The target was a DUF7674 domain-containing protein from Deminuibacter soli, and the sequence used may represent a single domain of it. Its binding site was a mostly helical surface with a short loop alongside, presenting both nonpolar and polar side chains to a 117-residue nanobody.

Target sequence: MNQYEVPALLADELPAIGAELKMVKSFGNVLGSVRIFTEYTNKMVAIHQLEMVKHCMCLAEQLYVKGNNLTRNAIENVFVYAISSMRCCCSKGEWQHIQSQMPVTLHSLYVQQVLKSGL

Starting nanobody: QVQLVESGGGLVQSGDSLRLSCTASGRTSGLFIMGWYRQAPGKRRELVADIIRDGNADYADSVKGRFTISRDNTKDTVYLQMNSLKPEDTAVYYCNAVDIPFFKDYWGKGTQVTVSS

This is the structural model for those sequences.
């Protein structure tokens, strides 16, 4: 999956951010696409749209598995890091539910970040 | 809040190099993505390059192979090394920083880069 396919996939699956992703797509910017996607996902956490959060986490898993090194690094270091930072904005039960819905690779990245932080 | 101060702009000739610097000050601990945008007269502001905290970078196609972004997290500073400059690179260059988890943007005031033929 190349730098132009990342914003295309996200725009197809998440119409609500499609216009914003199209502006990034003209330059093939993976970090910008992942930023827009992550910001949307964190907004869905904040308004308790947990079915959409699950969908976004499945998309992040797909991007990580099928992406190049830049895409994988963006998912690990922007998406996973930013979602884990939303823990302070969730109830304990809500956060446990979000974690339980993480696809396997995403959950592994999350756990590795927790171990690195010494938490 | 966060303040961003750019430096290193100027007037150069085609083929020359410049190095831009941008230093962040204030509450900088959440600044995860930093980057450079540019705006030429009569055009929209466009991304040039951005870089995440771990050093992974992304570039606009028009600057790949000529420009290099880097950051020093100990100084809260991002750099743009611009080589093989062309008249088409003439623009105001803006430093950008993005905090997380809420993705608030911070912008510098910009530094002028002018490339004469």
């Amino acid at each position: 999956m190349n730098q132009y396919e990342v914003p295309a996939l996200l725009a197809d699956e998440l119409p609500a951010i499609g216009a914003e992703l199209k502006m990034v797509k003209s330059f093939g910017n993976v970090l910008g696409s992942v930023r827009i996607f992550t910001e949307y996902t964190n907004k869905m956490v904040a308004i308790h749209q947990l079915e959409m959060v699950k969908h976004c986490m499945c998309l992040a898993e797909q991007l990580y598995v099928k992406g190049n090194n830049l895409t994988r690094n963006a998912i690990e270091n922007v998406f996973v890091y930013a979602i884990s930072s939303m823990r302070c904005c969730c109830s304990k039960g809500e956060w446990q539910h979000i974690q339980s819905q993480m696809p396997v690779t995403l959950h592994s990245l999350y756990v590795q970040q927790v171990l690195k932080s010494g938490l | 809040q966060v303040q961003l101060v750019e430096s290193g702009g100027g007037l150069v000739q085609s083929g020359d190099s410049l190095r831009l610097s941008c230093t962040a000050s204030g509450r900088t601990s959440g600044l995860f993505i930093m980057g450079w945008y540019r705006q030429a007269p009569g055009k929209r502001r466009e991304l040039v390059a951005d870089i995440i905290r771990d050093g992974n970078a992304d570039y606009a196609d028009s600057v790949k192979g000529r420009f290099t972004i880097s950051r020093d997290n100990t100084k809260d500073t991002v750099y743009l090394q611009m080589n093989s400059l062309k008249p088409e690179d003439t623009a105001v260059y803006y430093c950008n920083a993005v905090d997380i988890p809420f993705f608030k943007d911070y912008w510098g005031k910009g530094t002028q880069v002018t490339v004469s033929s």

All structures and binding effects described here were predicted by computation, and none was measured. Residues are numbered sequentially along each chain, not by an antibody scheme.

In the starting model, the binder's CDR1 lay against target R35, N77, V78 and Y81. CDR2 met target N29 to L31, N73 and N77, while CDR3 bridged R35 to N42 and V78 to M86. Each mutant was built from and compared with the reference, the best design up to that point.

D54L, in CDR2, was predicted to be strongly deleterious. The aspartate had rested against target N77 and hydrogen-bonded to it, which a leucine side chain cannot do. The mutant could not be placed reliably on the target, so the lost bond was only a plausible cause.

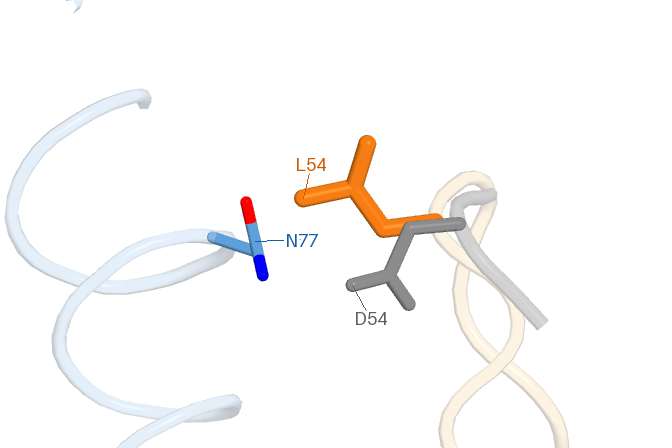
D54L laid onto the reference pose near target N77, with the old side chain in gray, the new one in orange and the target in blue. Only one of the repeated predictions is pictured each time, with dashes for its possible hydrogen bonds; a bond that most other predictions lack is treated as absent in the text.

The CDR1 substitution F32I came out far ahead in the prediction and became the reference. Phenylalanine had touched target N77, V78 and Y81, whereas isoleucine touched only Y81. Elsewhere, binder I33 reached target V78, binder I52 reached A74, and binder D58 gained a hydrogen bond to N29. In CDR3, P101 lost its backbone bond to target N42, and both P101 and F102 left target M86. The smaller side chain may have let CDR1 and CDR2 settle more closely, outweighing those losses.

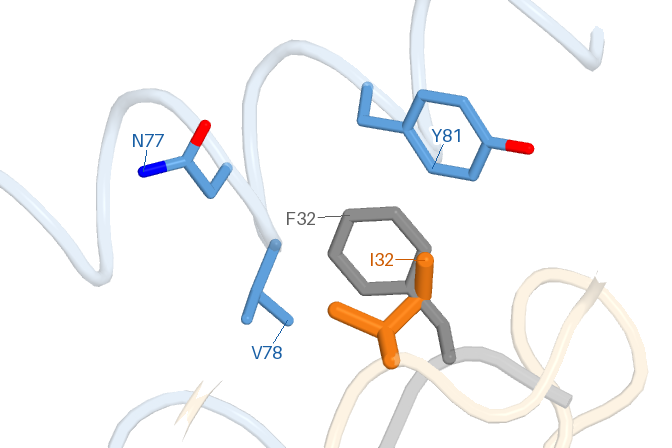
F32I beside target N77, V78 and Y81.

D58N, in CDR2, was computed to be unfavorable. Asparagine kept the hydrogen bond to target N29, lost the one to the V30 backbone, and lay against L31 instead of L70. Binder L47 and D50 also lost their contacts with N29. Although CDR3 gained contacts, the neutral amide apparently held this target loop less well than the carboxylate.

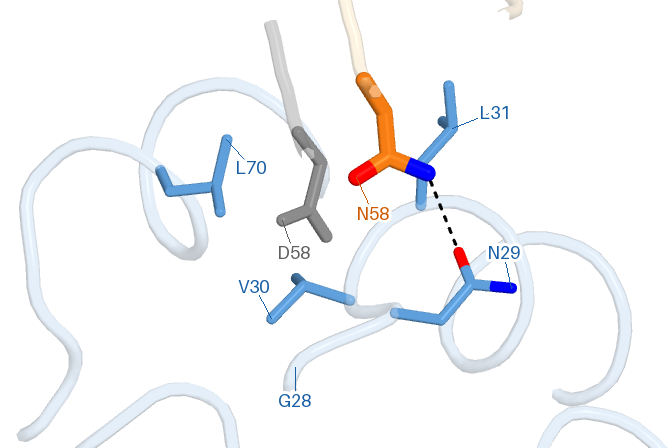
D58N with target N29, V30, L31 and L70.

In CDR3, F103T fell far behind in the prediction. The phenylalanine had lain across target R35, T38, E39 and N42, with its backbone hydrogen-bonded to R35. No dependable binding arrangement emerged for the mutant, perhaps because threonine was too short to cover that stretch of helix.

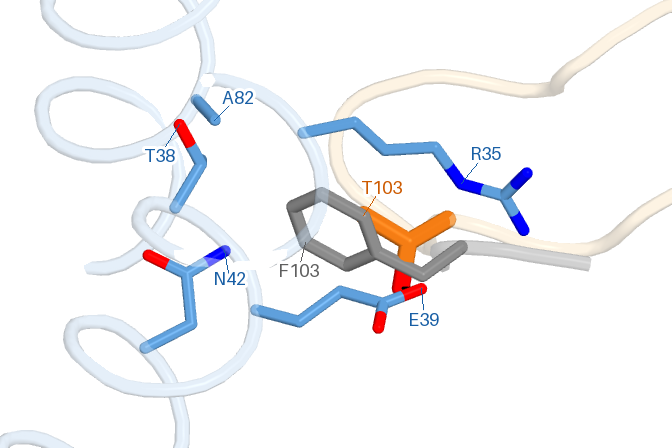
F103T near target R35, T38, E39 and N42.

P101F, also in CDR3, was predicted to be highly deleterious. Proline had fitted against the small target residues A82 and S85, and the mutant's position on the target was uncertain. A bulky ring may have found no room there, or the loop may have depended on proline's rigidity.

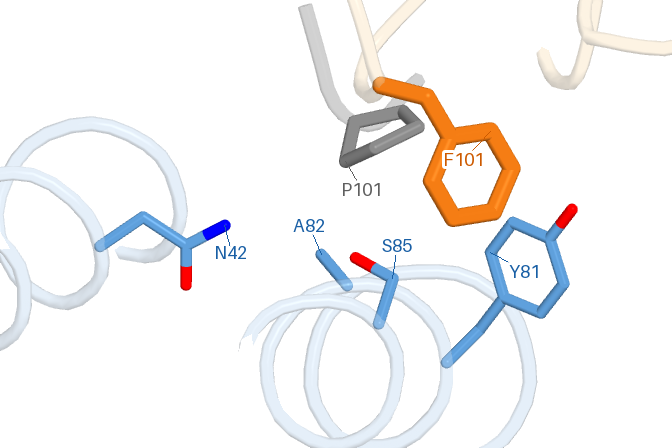
P101F laid onto the reference pose, with target N42, Y81, A82 and S85.

The CDR3 mutant V98A was computed to be very unfavorable. Valine had pressed against target R35, which alanine only grazed. The missing methyl groups had probably supported the long arginine side chain, a partner of binder F103 and D105 as well.

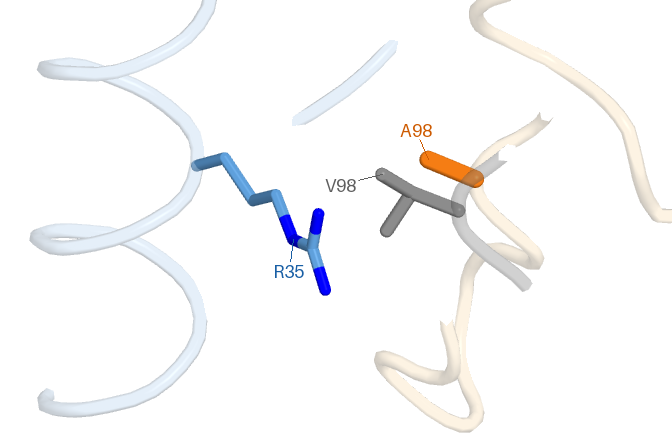
V98A next to target R35.

F103S came out far behind the reference in the prediction. Serine preserved the backbone bond to target R35, added hydrogen bonds to R35 and E39, and still touched E39. However, the ring's packing against R35, T38 and N42 disappeared, suggesting that surface coverage mattered more here than extra polar bonds.

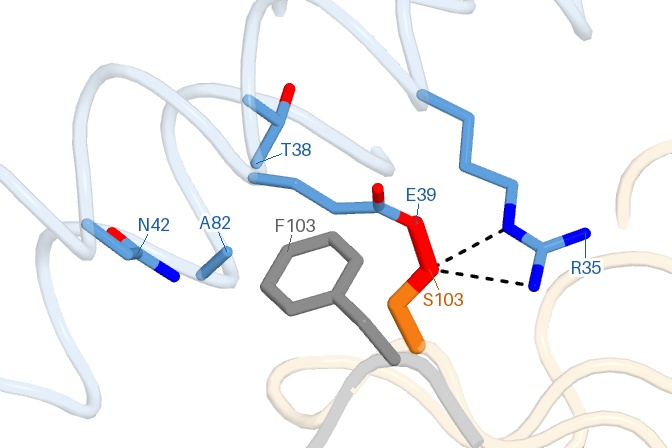
F103S with target R35, T38, E39 and N42.

F103Y was predicted to be deleterious. Tyrosine retained the backbone bond and the contacts with target T38, E39 and N42, and it added a hydrogen bond to N42, but it no longer packed against R35. Keeping a ring may explain why the penalty was smaller than for serine or threonine, while accommodating the hydroxyl may have drawn that ring off the arginine.

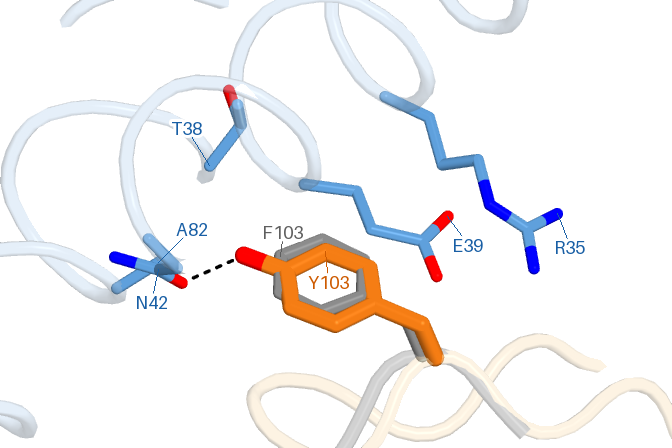
F103Y alongside target R35, T38, E39 and N42.

Back in CDR2, D58G was computed to be unfavorable. Glycine gave up the hydrogen bonds to target N29 and the V30 backbone and scarcely reached L70. As with asparagine, the bond between binder D50 and target N29 also vanished, so D58 probably helped to organize its neighbors.

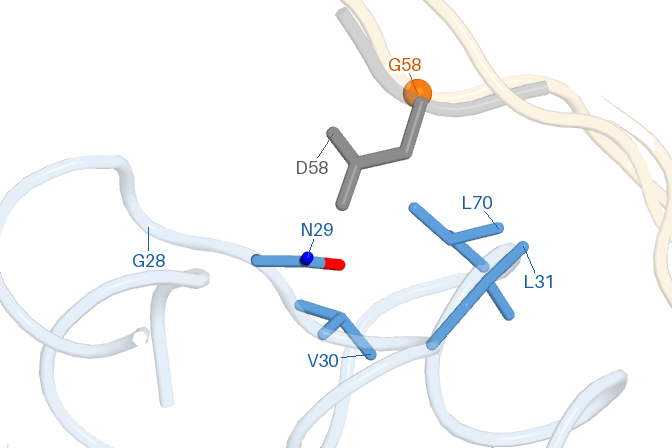
D58G near target N29, V30, L31 and L70.

The CDR2 charge reversal D50R came out behind in the prediction. Like aspartate, arginine hydrogen-bonded to target N29 and touched L31, so the direct contacts did not explain the result. Nearby, binder L47 left target N29, binder I52 left A74, and binder D58 lost its bond to V30, while CDR3 gained contacts. The longer side chain may have tilted the nanobody away from the target loop.

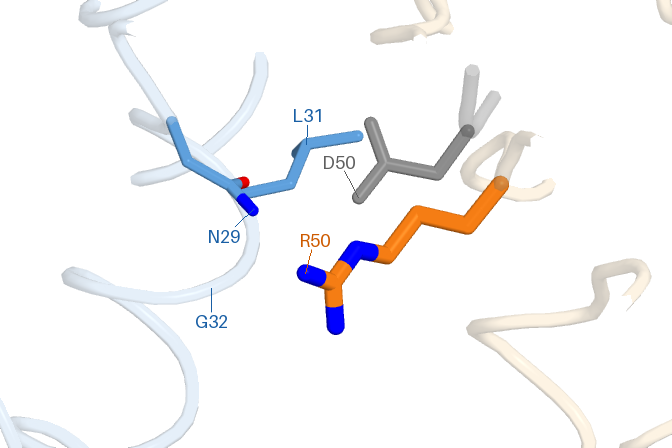
D50R beside target N29, L31 and G32.

For D58V, the predicted effect was deleterious. Valine touched target N29 but made neither of the aspartate's hydrogen bonds. Binder L47 and D50 parted from N29, and framework residue D61 lost its bond to target Y4. Added CDR3 contacts evidently did not compensate for the thinner polar network.

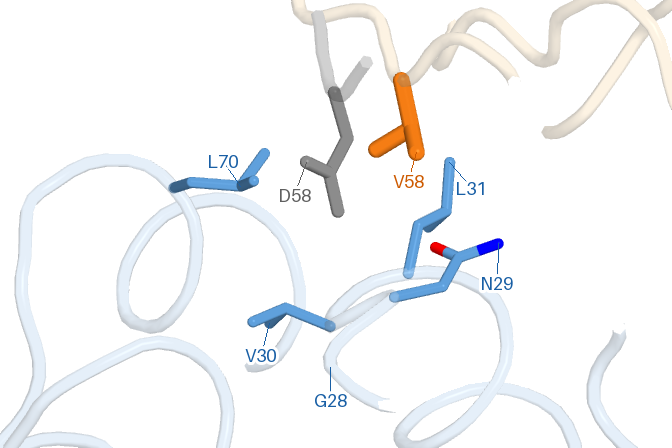
D58V with target N29, V30, L31 and L70.

I52L, in CDR2, was predicted to be beneficial and joined F32I in the reference. Leucine kept the contacts with target L31, N73 and A74 and dropped the one with N77. No new contact accounted for the gain, although moving the branch point away from the backbone may have eased the fit.

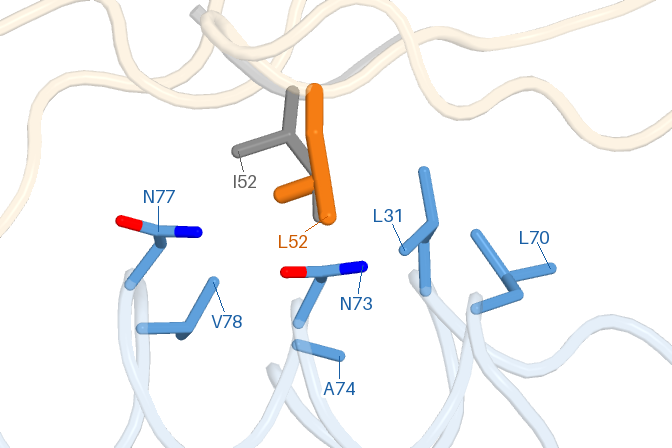
I52L among target L31, N73, A74 and N77.

N56S, in the same loop, came out ahead in the prediction and was carried forward. Asparagine had merely touched target N73 in the reference, whereas serine hydrogen-bonded to it, and binder D54 gained a bond to N73 too. The shorter side chain likely allowed both residues to engage that amide.

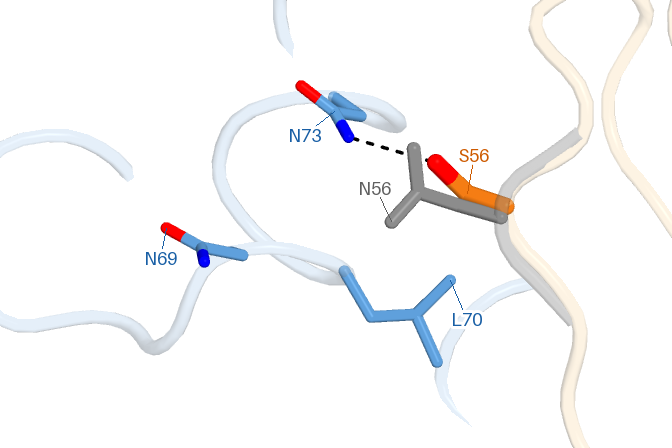
N56S near target N69, L70 and N73.

In CDR3, I100Y was computed to be strongly unfavorable. Tyrosine maintained the contacts with target Y81 and A82 and also reached V78. Meanwhile, binder I32, L52 and D54 lost their packing against target N77, A74 and N73, respectively. The large ring may have acted as a wedge, lifting the other loops from that helix.

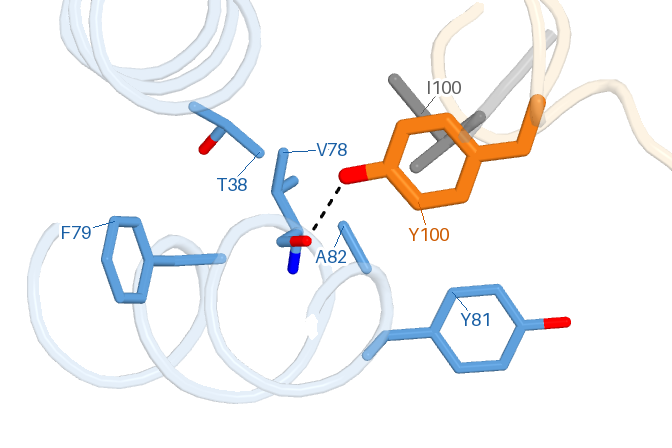
I100Y with target T38, V78, F79, Y81 and A82.

I100L fell behind in the prediction. Leucine touched target Y81 and A82 just as isoleucine had, but binder D54 lost its hold on target N73, and binder F103 left N42. Together with the tyrosine result, this suggested that isoleucine's compact, beta-branched shape helped to seat the rest of the interface.

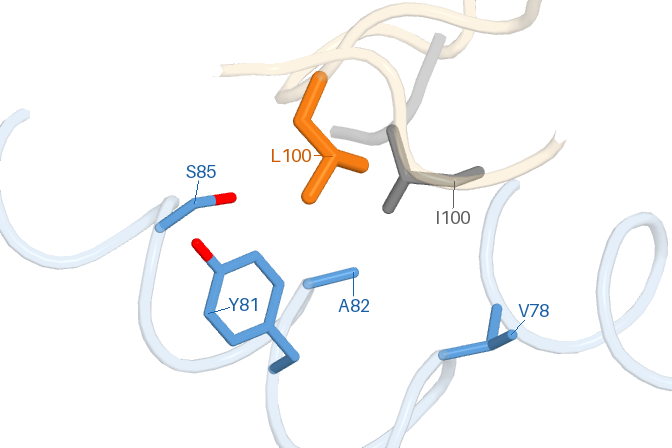
I100L beside target V78, Y81, A82 and S85.

The CDR2 substitution L52F was predicted to be severely deleterious. Leucine had nestled among target L31, N73 and A74, and the mutant yielded no trustworthy model of the complex. A space that accepted either aliphatic isomer was probably too tight for an aromatic ring.

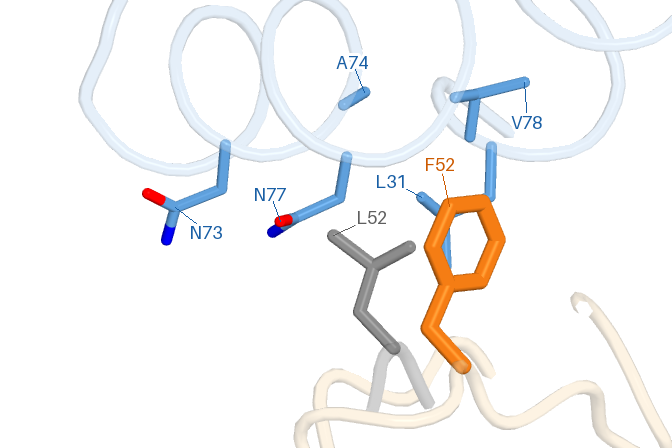
L52F among target L31, N73, A74, N77 and V78.

The best design overall carried F32I, I52L and N56S. It came out far ahead of the starting nanobody in the prediction, and its interface was modelled with confidence.

Final nanobody: QVQLVESGGGLVQSGDSLRLSCTASGRTSGLIIMGWYRQAPGKRRELVADILRDGSADYADSVKGRFTISRDNTKDTVYLQMNSLKPEDTAVYYCNAVDIPFFKDYWGKGTQVTVSS

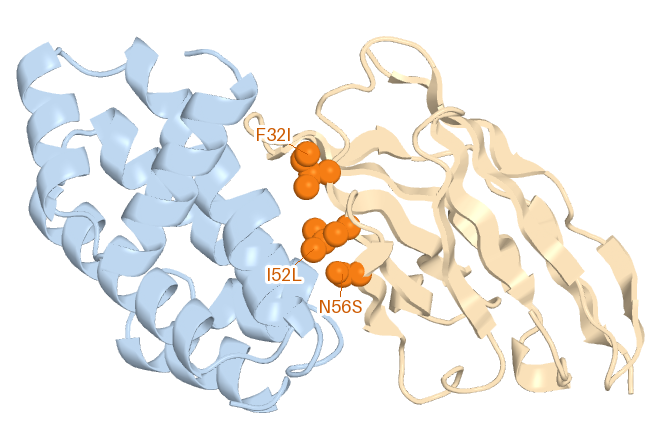
The whole final complex, with the target in pale blue, the binder in pale orange and the side chains changed by F32I, I52L and N56S as orange spheres.

Overall, the predictions favored closely fitted aliphatic side chains against this target's helices: binder I32 at target N77 and Y81, binder L52 at L31, N73 and A74, and binder I100 at Y81 and A82, with the adjoining P101 at A82 and S85. Around target R35, they favored valine at binder position 98 and phenylalanine at 103, beside a salt bridge from binder D105 that was never varied. Short polar side chains were preferred opposite the target's asparagines, with binder D54 and S56 serving the N73 and N77 patch and binder D50 serving N29. Aspartate was also preferred at binder position 58, although in the final model it only packed against target L70.

On the binder, the predictions argued against aromatic rings at 32, 52, 100 and 101, leucine at 100, small residues at 98 and 103, and tyrosine at 103, as well as every tested replacement of the aspartates at 50, 54 and 58. They favored side chains that let all three loops sit on the target together over those that added a local contact at the expense of others.